The starting design was a nanobody modelled against CasB, a subunit of the CRISPR Cascade complex from Actinomycetes. It sat on a largely helical surface, held mostly through CDR2. Every structure and binding outcome here is a prediction, with no experimental measurement behind it.

Target: MSEKTPSRYWTRFIGADGKWRRLKRRPQGEGKQRPPREDEQRPPGEDLAVLRSGLGRPAGTVFAVVPFYTSPIDDHAARRGEVSAEQAAEHVALALFGLHQQGQDSPMHKPGLSVGRALRRLRQSGRFAEEALDRRVTATVNATSVSSFAYRLRGLVDQLRSQGIPLDYDLLLKDVLDWHHADGRQRVRRRWGLAYFDWSSPSTADAQSVES

Starting nanobody: EVQLVESGGGLVQPGGSLRLSCAASGRTSSIYVMAWFRQAPGQEREFVAGILYSFGNRLYADSVRGRFTNSRDNSKNTLYLQMNSLRAEDTAVYYCAAVLNLRYSTLSDRSSYDYWGQGTLVTVSS

This is the structural model for those sequences.
């Protein structure tokens, strides 16, 4: 009946609140020492390095990354020796998560924080010239292919990483997936435009004025 | 430097339709926003419709929402304004405007726009 959203790699470690998941602590018997280690479930560094090896590479061709896929197989694509569009989008998201999470103590996956909103935080940080960032964001949504979109997105994610700004990797995956189709690309452009450029944003419900 | 040239204005009866065009030339790859403003005699120049050029988000003044449609041709540097159900109060000189610097990010504020066309007259009269 229900087709659940596949469990993504980052959700194994990061809960809905955007914090590291923890093993449920068992009551300690009297006299036991407190564990010297944190009980946070963090992605192993070797996993992140494997994921980064997928950057700029076609989905399904980096054998070490394939076991991380949770997206369903498309039987028609598989018959042609291809991955599904969802697997291809997941590959990009996994590789970018590996890049983004590298060297970060805090989780870089944050449910609800869309790419556009994360980029707005980057703009508001004052760390980068706003005109230059605006040009890079604009160039990204002008990409004509999934591969060029992913390549330019990599640059933006690296800037987010430099400032410790997280994003929702489920939403990033959806953006990459949508980029496979012309109407999907238009939806992504509008979502990014709304989130990134909304200077008068009392609410997105201000109808179609600025945000649509 | 960006140059904007409007066309398509004219005389039309109430209830009629008209399509305005704004051809952009010059450093058009740097355009973030294009918009239509209008100015009736004795009135201030007012926002009509705008588009976040590469992203496609649209903004309309309340007085034209549902009647006017902004669009652009992806293969051209041309912005269109389709005006339907025209009324006498739509009579104005219509101006095309562009933003290349997002210092002023409010689409409806005329002070946000760096470049302007010469205007095209739309007269709605029986």
């Amino acid at each position: 009946m229900s087709e659940k959203t596949p469990s993504r790699y980052w959700t194994r470690f990061i809960g809905a609140d955007g914090k590291w998941r923890r093993l449920k602590r068992r009551p300690q018997g009297e006299g036991k020492q407190r564990p010297p280690r944190e009980d946070e479930q963090r992605p192993p560094g070797e996993d992140l390095a494997v994921l980064r090896s997928g950057l700029g590479r076609p989905a399904g061709t980096v054998f070490a990354v394939v076991p991380f896929y949770t997206s369903p197989i498309d039987d028609h694509a598989a018959r042609r020796g291809e991955v599904s569009a969802e697997q291809a989008a997941e590959h990009v998201a996994l590789a970018l998560f590996g890049l983004h999470q590298q060297g970060q103590d805090s989780p870089m996956h944050k449910p609800g924080l869309s790419v556009g909103r994360a980029l707005r935080r980057l703009r508001q940080s004052g760390r980068f010239a706003e005109e230059a960032l605006d040009r890079r964001v604009t160039a990204t949504v002008n990409a004509t292919s999934v591969s060029s979109f992913a390549y330019r997105l990599r640059g933006l994610v690296d800037q987010l990483r430099s400032q410790g700004i997280p994003l929702d990797y489920d939403l990033l995956l959806k953006d990459v997936l949508d980029w496979h189709h012309a109407d999907g690309r238009q939806r992504v452009r509008r979502r990014w435009g709304l989130a990134y450029f909304d200077w008068s944003s009392p609410s997105t419900a201000d109808a179609q004025s600025v945000e649509s | 430097e960006v140059q904007l040239v409007e066309s398509g204005g004219g005389l039309v009866q109430p209830g009629g339709s008209l399509r305005l065009s704004c051809a952009a030339s010059g450093r058009t790859s740097s355009i973030y926003v294009m918009a239509w403003f209008r100015q009736a005699p004795g009135q201030e120049r007012e926002f009509v419709a705008g588009i976040l050029y590469s992203f496609g988000n649209r903004l309309y003044a309340d007085s034209v929402r549902g009647r006017f449609t902004n669009s652009r041709d992806n293969s051209k540097n041309t912005l269109y304004l389709q005006m339907n159900s025209l009324r006498a109060e739509d009579t104005a000189v219509y101006y095309c405007a562009a933003v290349l610097n997002l210092r002023y990010s409010t689409l409806s504020d005329r002070s946000s726009y760096d470049y302007w066309g010469q205007g095209t007259l739309v007269t709605v009269s029986s």

Numbering runs sequentially along each chain, without an antibody scheme. In CDR2, Phe55 nestled among the target's Val137, Thr138, Val141, Arg189, Trp192, Gly193 and Phe197. Beside it, Ser54 hydrogen-bonded to the target's Asn142, and Asn57 to the backbone of Arg190. The binder's Leu52 and Leu102 both leaned on Phe197.

## Variant 1: L52S and S105E

The binder's Leu52 packed against target Phe197, which Ser105 in CDR3 only grazed. The predicted effect of L52S with S105E on binding was very detrimental. No reliable pose emerged. Serine may have left the aromatic ring poorly covered, though the added charge could also have contributed.

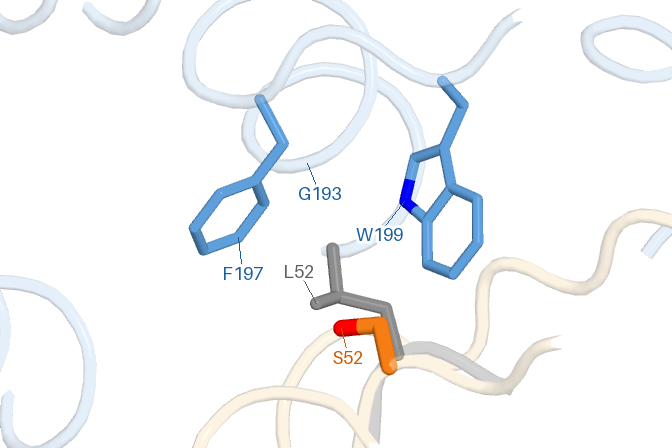
L52S near Gly193, Phe197 and Trp199, with the old side chain gray, the new one orange and target residues blue. The close-ups each come from a single predicted structure, whose polar contacts are dashed; the text counts only contacts that most of the models share.

## Variant 2: Y32Q and F55Y

Tyr32 in CDR1 hydrogen-bonded to the target's Arg135 backbone, while Phe55 filled its mostly nonpolar pocket. The computed binding call for Y32Q with F55Y was a large loss. The model could not place the binder with confidence. Burying an unpartnered hydroxyl is costly, which may implicate Tyr55, but neither swap was tested alone.

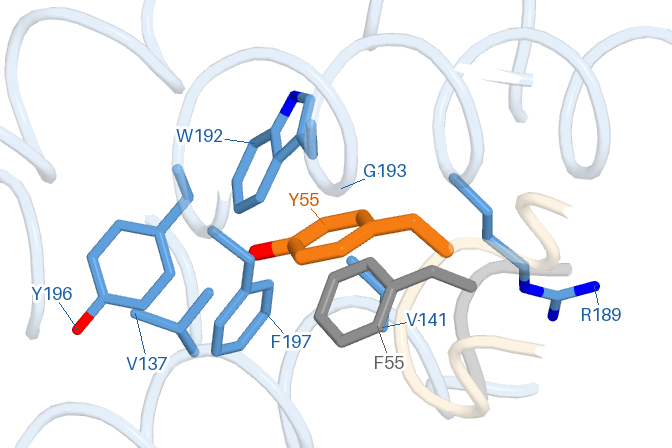
F55Y laid onto the earlier pose, among Val137, Val141, Trp192 and Phe197.

## Variant 3: Y32S and N101R

These swaps replaced Tyr32, bonded to the target's Arg135 backbone, and CDR3's Asn101, bonded to Glu131. For this variant, predicted binding persisted essentially unchanged, and the starting design stayed the current lead. In a shifted pose, Ser32 made no steady contact. Arg101 formed a salt bridge with Glu131 but lay near the positive Arg135, so attraction and repulsion may have offset each other.

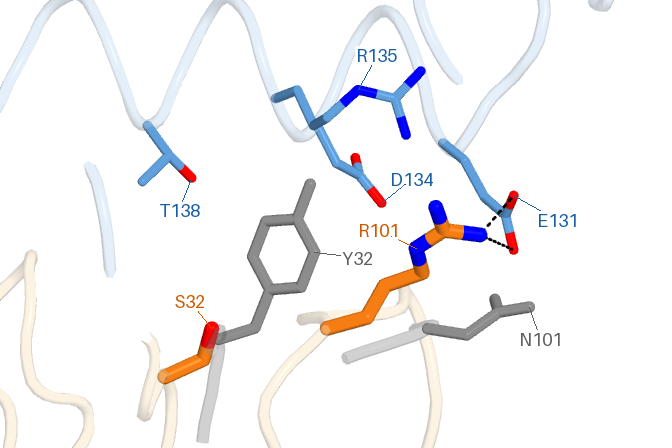
N101R and Y32S beside Glu131, Asp134, Arg135 and Thr138.

## Variant 4: F55W and L59S

Phe55 occupied the pocket, and Leu59, further along CDR2, rested on target Val210. Following F55W and L59S, the complex was predicted to be much less stable. It had no dependable pose. Tryptophan was plausibly too large for the pocket, although the loss of leucine clouded that reading.

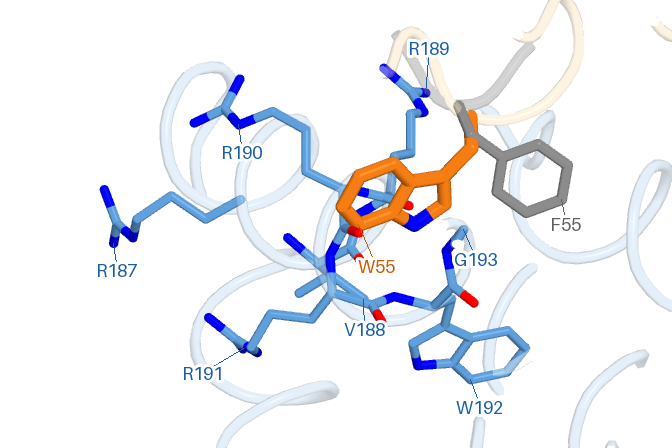
F55W laid onto the earlier pose, alongside Arg189, Trp192 and Gly193.

## Variant 5: G50K and N101S

Gly50 in CDR2 had no steady target contact, and Asn101 hydrogen-bonded to Glu131. The modelled effect of G50K with N101S on binding was favorable, making this the current lead.

Ser101 gave up the bond, while Lys50 packed on Trp199 in a target loop. The pose shifted, bringing the binder's Val33 and Asn57 against that tryptophan and taking Leu59 off Val210. Lysine's long hydrocarbon stem suits an aromatic face, a possible source of the gain, though the swaps were not separated.

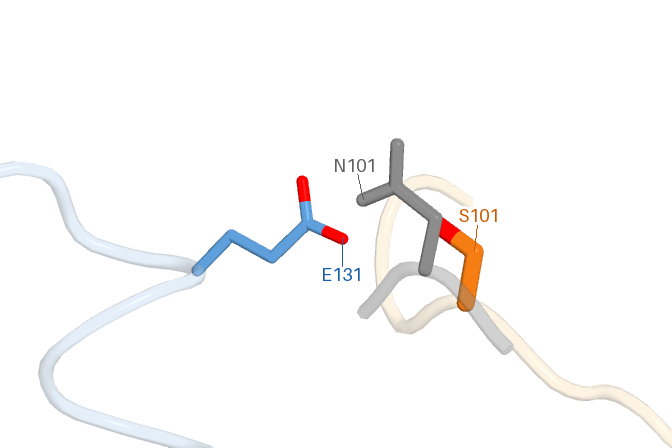
N101S next to the target's Glu131.

## Variant 6: F55V

Phe55 reached from target Val137 and Val141 across to Trp192 and Phe197. The predicted binding call for F55V alone was a severe loss. No convincing pose remained. Valine is also hydrophobic, so the pocket apparently needed the ring's reach and shape as well.

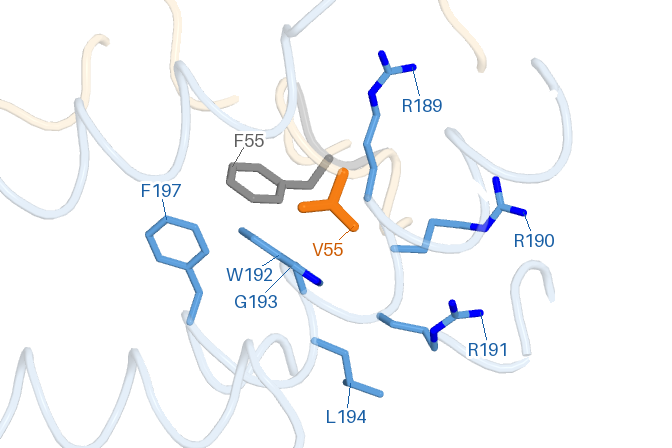
F55V laid onto the earlier pose, near Trp192, Gly193 and Phe197.

## Variant 7: L52W

In the current lead, Leu52 touched the target's Gly193, Phe197 and Trp199. For the L52W variant, predicted binding deteriorated sharply. The binder found no trustworthy placement, perhaps because a rigid double ring could not fit between the target's own aromatics.

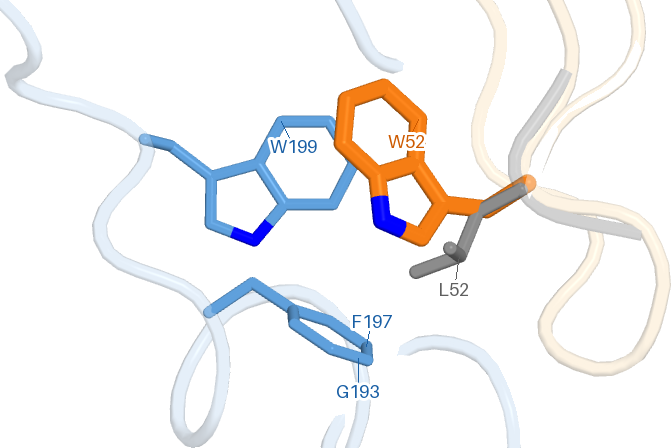
L52W with Gly193, Phe197 and Trp199.

## Variant 8: Y32W and N57D

Tyr32 now only brushed the target around Asp134 and Arg135. Asn57 bonded to the Arg190 backbone and packed on Gly193 and Trp199. Following Y32W and N57D, the modelled complex was far less stable. Its pose was unresolved. Aspartate lacks asparagine's hydrogen-bond donor and brings a charge into a packed site, but bulk at position 32 might also have hurt.

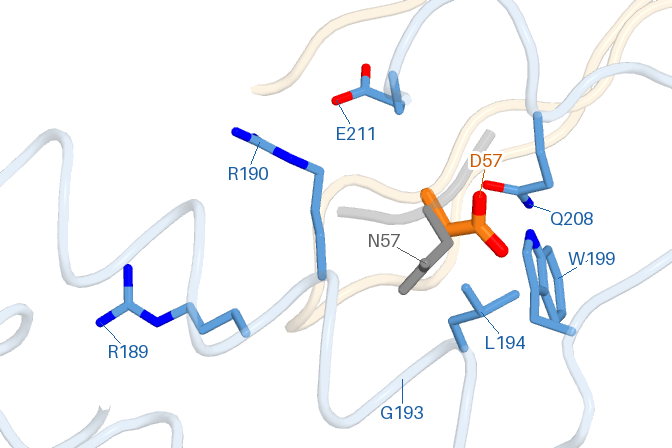
N57D laid onto the earlier pose, near Arg190, Gly193 and Trp199.

## Variant 9: R58T and L59Q

At the end of CDR2, Arg58 skimmed target Trp199 and Leu59 packed on it. The predicted effect of R58T with L59Q on binding was favorable, and both joined the current lead. Thr58 still skimmed Trp199, while Gln59 lightly touched Ser200 and Ser209. Such faint contacts did not explain the gain.

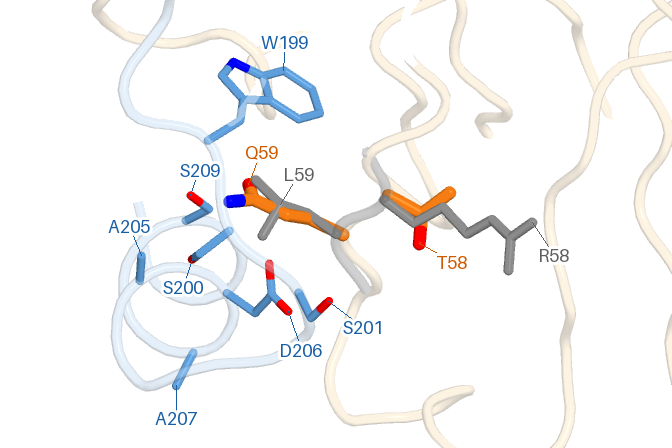
L59Q and R58T near Trp199, Ser200 and Ser209.

## Variant 10: S54E and S108D

Ser54 hydrogen-bonded to target Asn142, whereas Ser108 in CDR3 had no lasting contact. The computed binding call for S54E with S108D was a heavy loss. No pose was credible. A long, charged glutamate may have crowded the rim of the Phe55 pocket, though Asp108 could not be excluded.

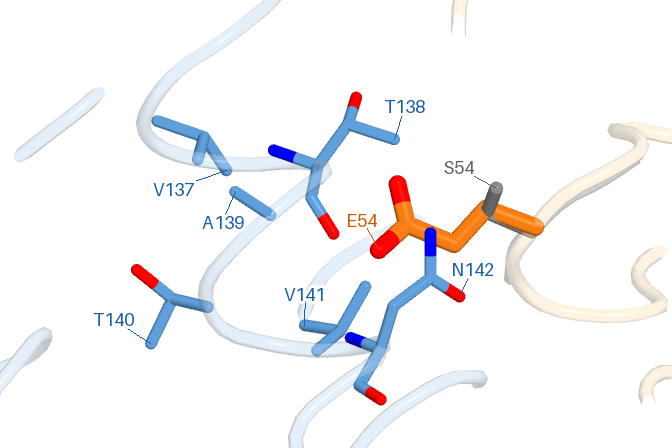
S54E laid onto the earlier pose, beside Thr138, Val141 and Asn142.

## Variant 11: L52F

Leu52 still lay against the target's Gly193, Phe197 and Trp199. For the L52F variant, expected binding deteriorated greatly. The model settled on no firm pose, suggesting that even a single flat ring fitted worse than branched leucine.

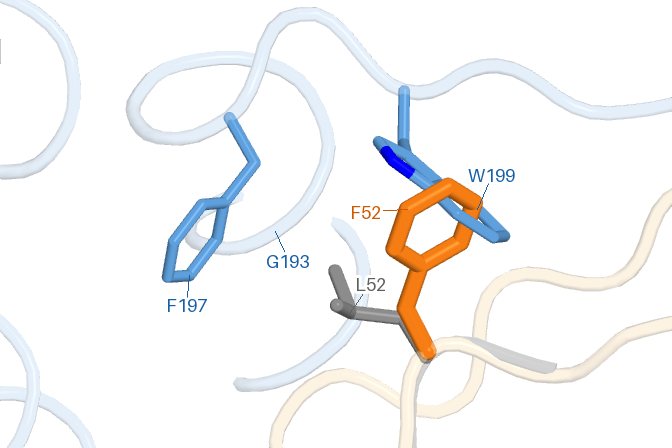
L52F laid onto the earlier pose, facing Gly193, Phe197 and Trp199.

## Variant 12: Y32I

In the current lead, Tyr32 packed against target Asp134. Following Y32I, the complex was predicted to be much more stable, and this variant became the current lead.

The pose shifted, with Ile32 packing on Phe197 and the binder's Ser101 settling against Glu131. As the only swap, isoleucine earned the credit. Its compact, nonpolar side chain probably helped enclose Phe197 alongside Leu52 and Leu102.

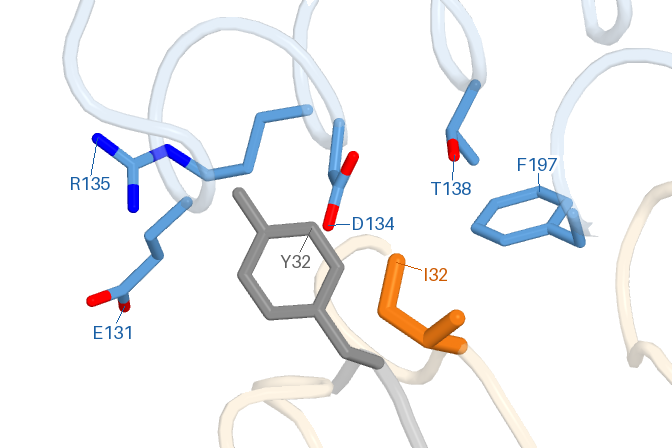
Y32I with Glu131, Asp134, Arg135 and Phe197.

## Variant 13: L52Y

With Ile32 in place, Leu52 kept its contacts with target Gly193, Phe197 and Trp199. The modelled effect of L52Y on binding was strongly detrimental. Tyr52 touched both aromatics but not Gly193, and the shifted pose took the binder's Lys50 and Leu107 off Trp199. The larger ring seemed to displace its neighbors.

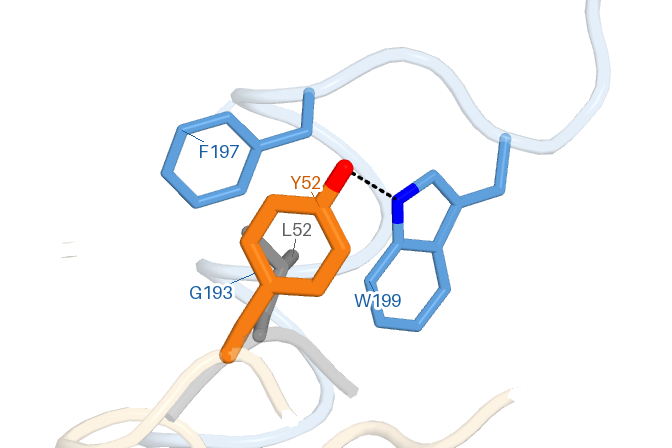
L52Y beside Gly193, Phe197 and Trp199.

## Variant 14: L52F

Phenylalanine again replaced Leu52 against target Gly193, Phe197 and Trp199, this time in the Ile32 background. The predicted binding call for L52F was a large loss. Phe52 retained only Phe197 as the pose moved, and the binder's Lys50, Asn57 and Gln59 stopped packing on Trp199. Ring shape, more than tyrosine's hydroxyl, therefore seemed the obstacle.

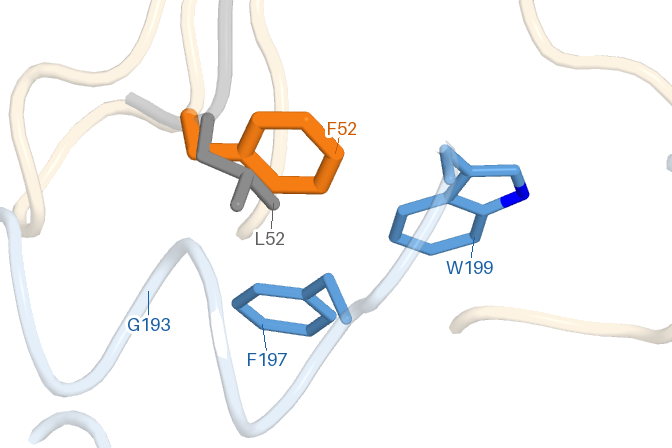
L52F in the Ile32 background, with Gly193, Phe197 and Trp199.

## Variant 15: L52P and S101K

Leu52 bridged the target's Phe197 and Trp199, and Ser101 rested on Glu131. For the variant with L52P and S101K, predicted binding deteriorated steeply. No reliable pose was found. Proline may have distorted CDR2 and shed leucine's packing, but lysine's share was unknown.

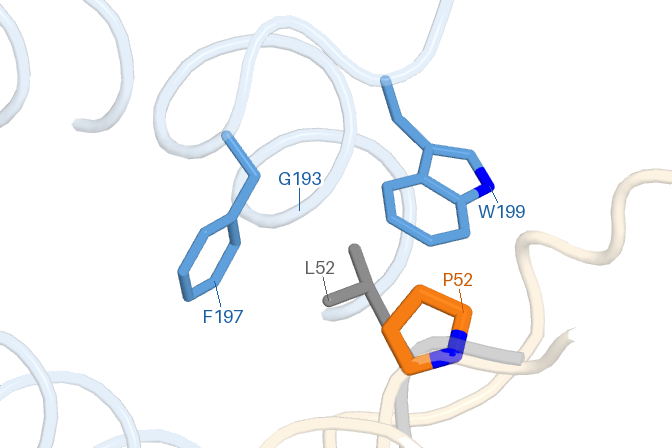
L52P laid onto the earlier pose, near Gly193, Phe197 and Trp199.

## What the target wants from a binder

The best design was variant 12, carrying Y32I, G50K, R58T, L59Q and N101S. It was predicted to bind far better than the start, with a confidently modelled interface.

Final nanobody: EVQLVESGGGLVQPGGSLRLSCAASGRTSSIIVMAWFRQAPGQEREFVAKILYSFGNTQYADSVRGRFTNSRDNSKNTLYLQMNSLRAEDTAVYYCAAVLSLRYSTLSDRSSYDYWGQGTLVTVSS

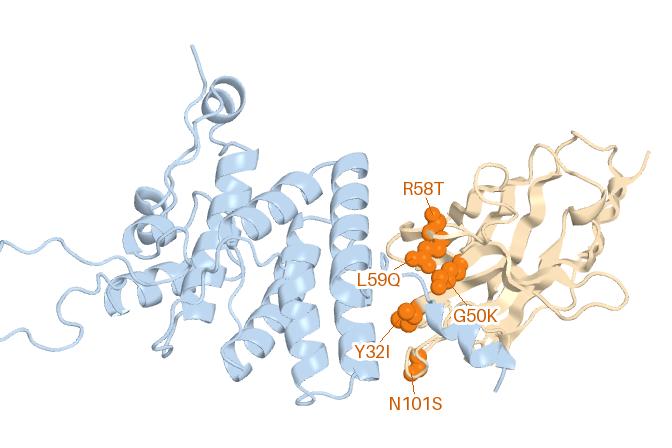
The final complex, with the target pale blue, the binder pale orange and side chains changed from the start as orange spheres.

The predictions favored phenylalanine at binder position 55 to fill the pocket between the target's helices, and aliphatic Ile32, Leu52 and Leu102 around target Phe197. Target Trp199 was the other hub. Lys50, Leu52, Asn57, Gln59 and Leu107 packed on it, and in the final model Thr58 and Gln59 also hydrogen-bonded to it.

Neutral polar residues supplied further hydrogen bonds: Ser54 to target Asn142, Asn57 to the Arg190 backbone and Thr106 to Asp206. Serine sufficed at position 101, and the variant with a salt bridge there brought no predicted gain.

The clearest things to avoid were aromatics at position 52 and shrinking Phe55 to valine. Serine or proline at 52, larger rings at 55 and acidic residues at 54 or 57 also looked unfavorable, though each was tested only alongside another swap.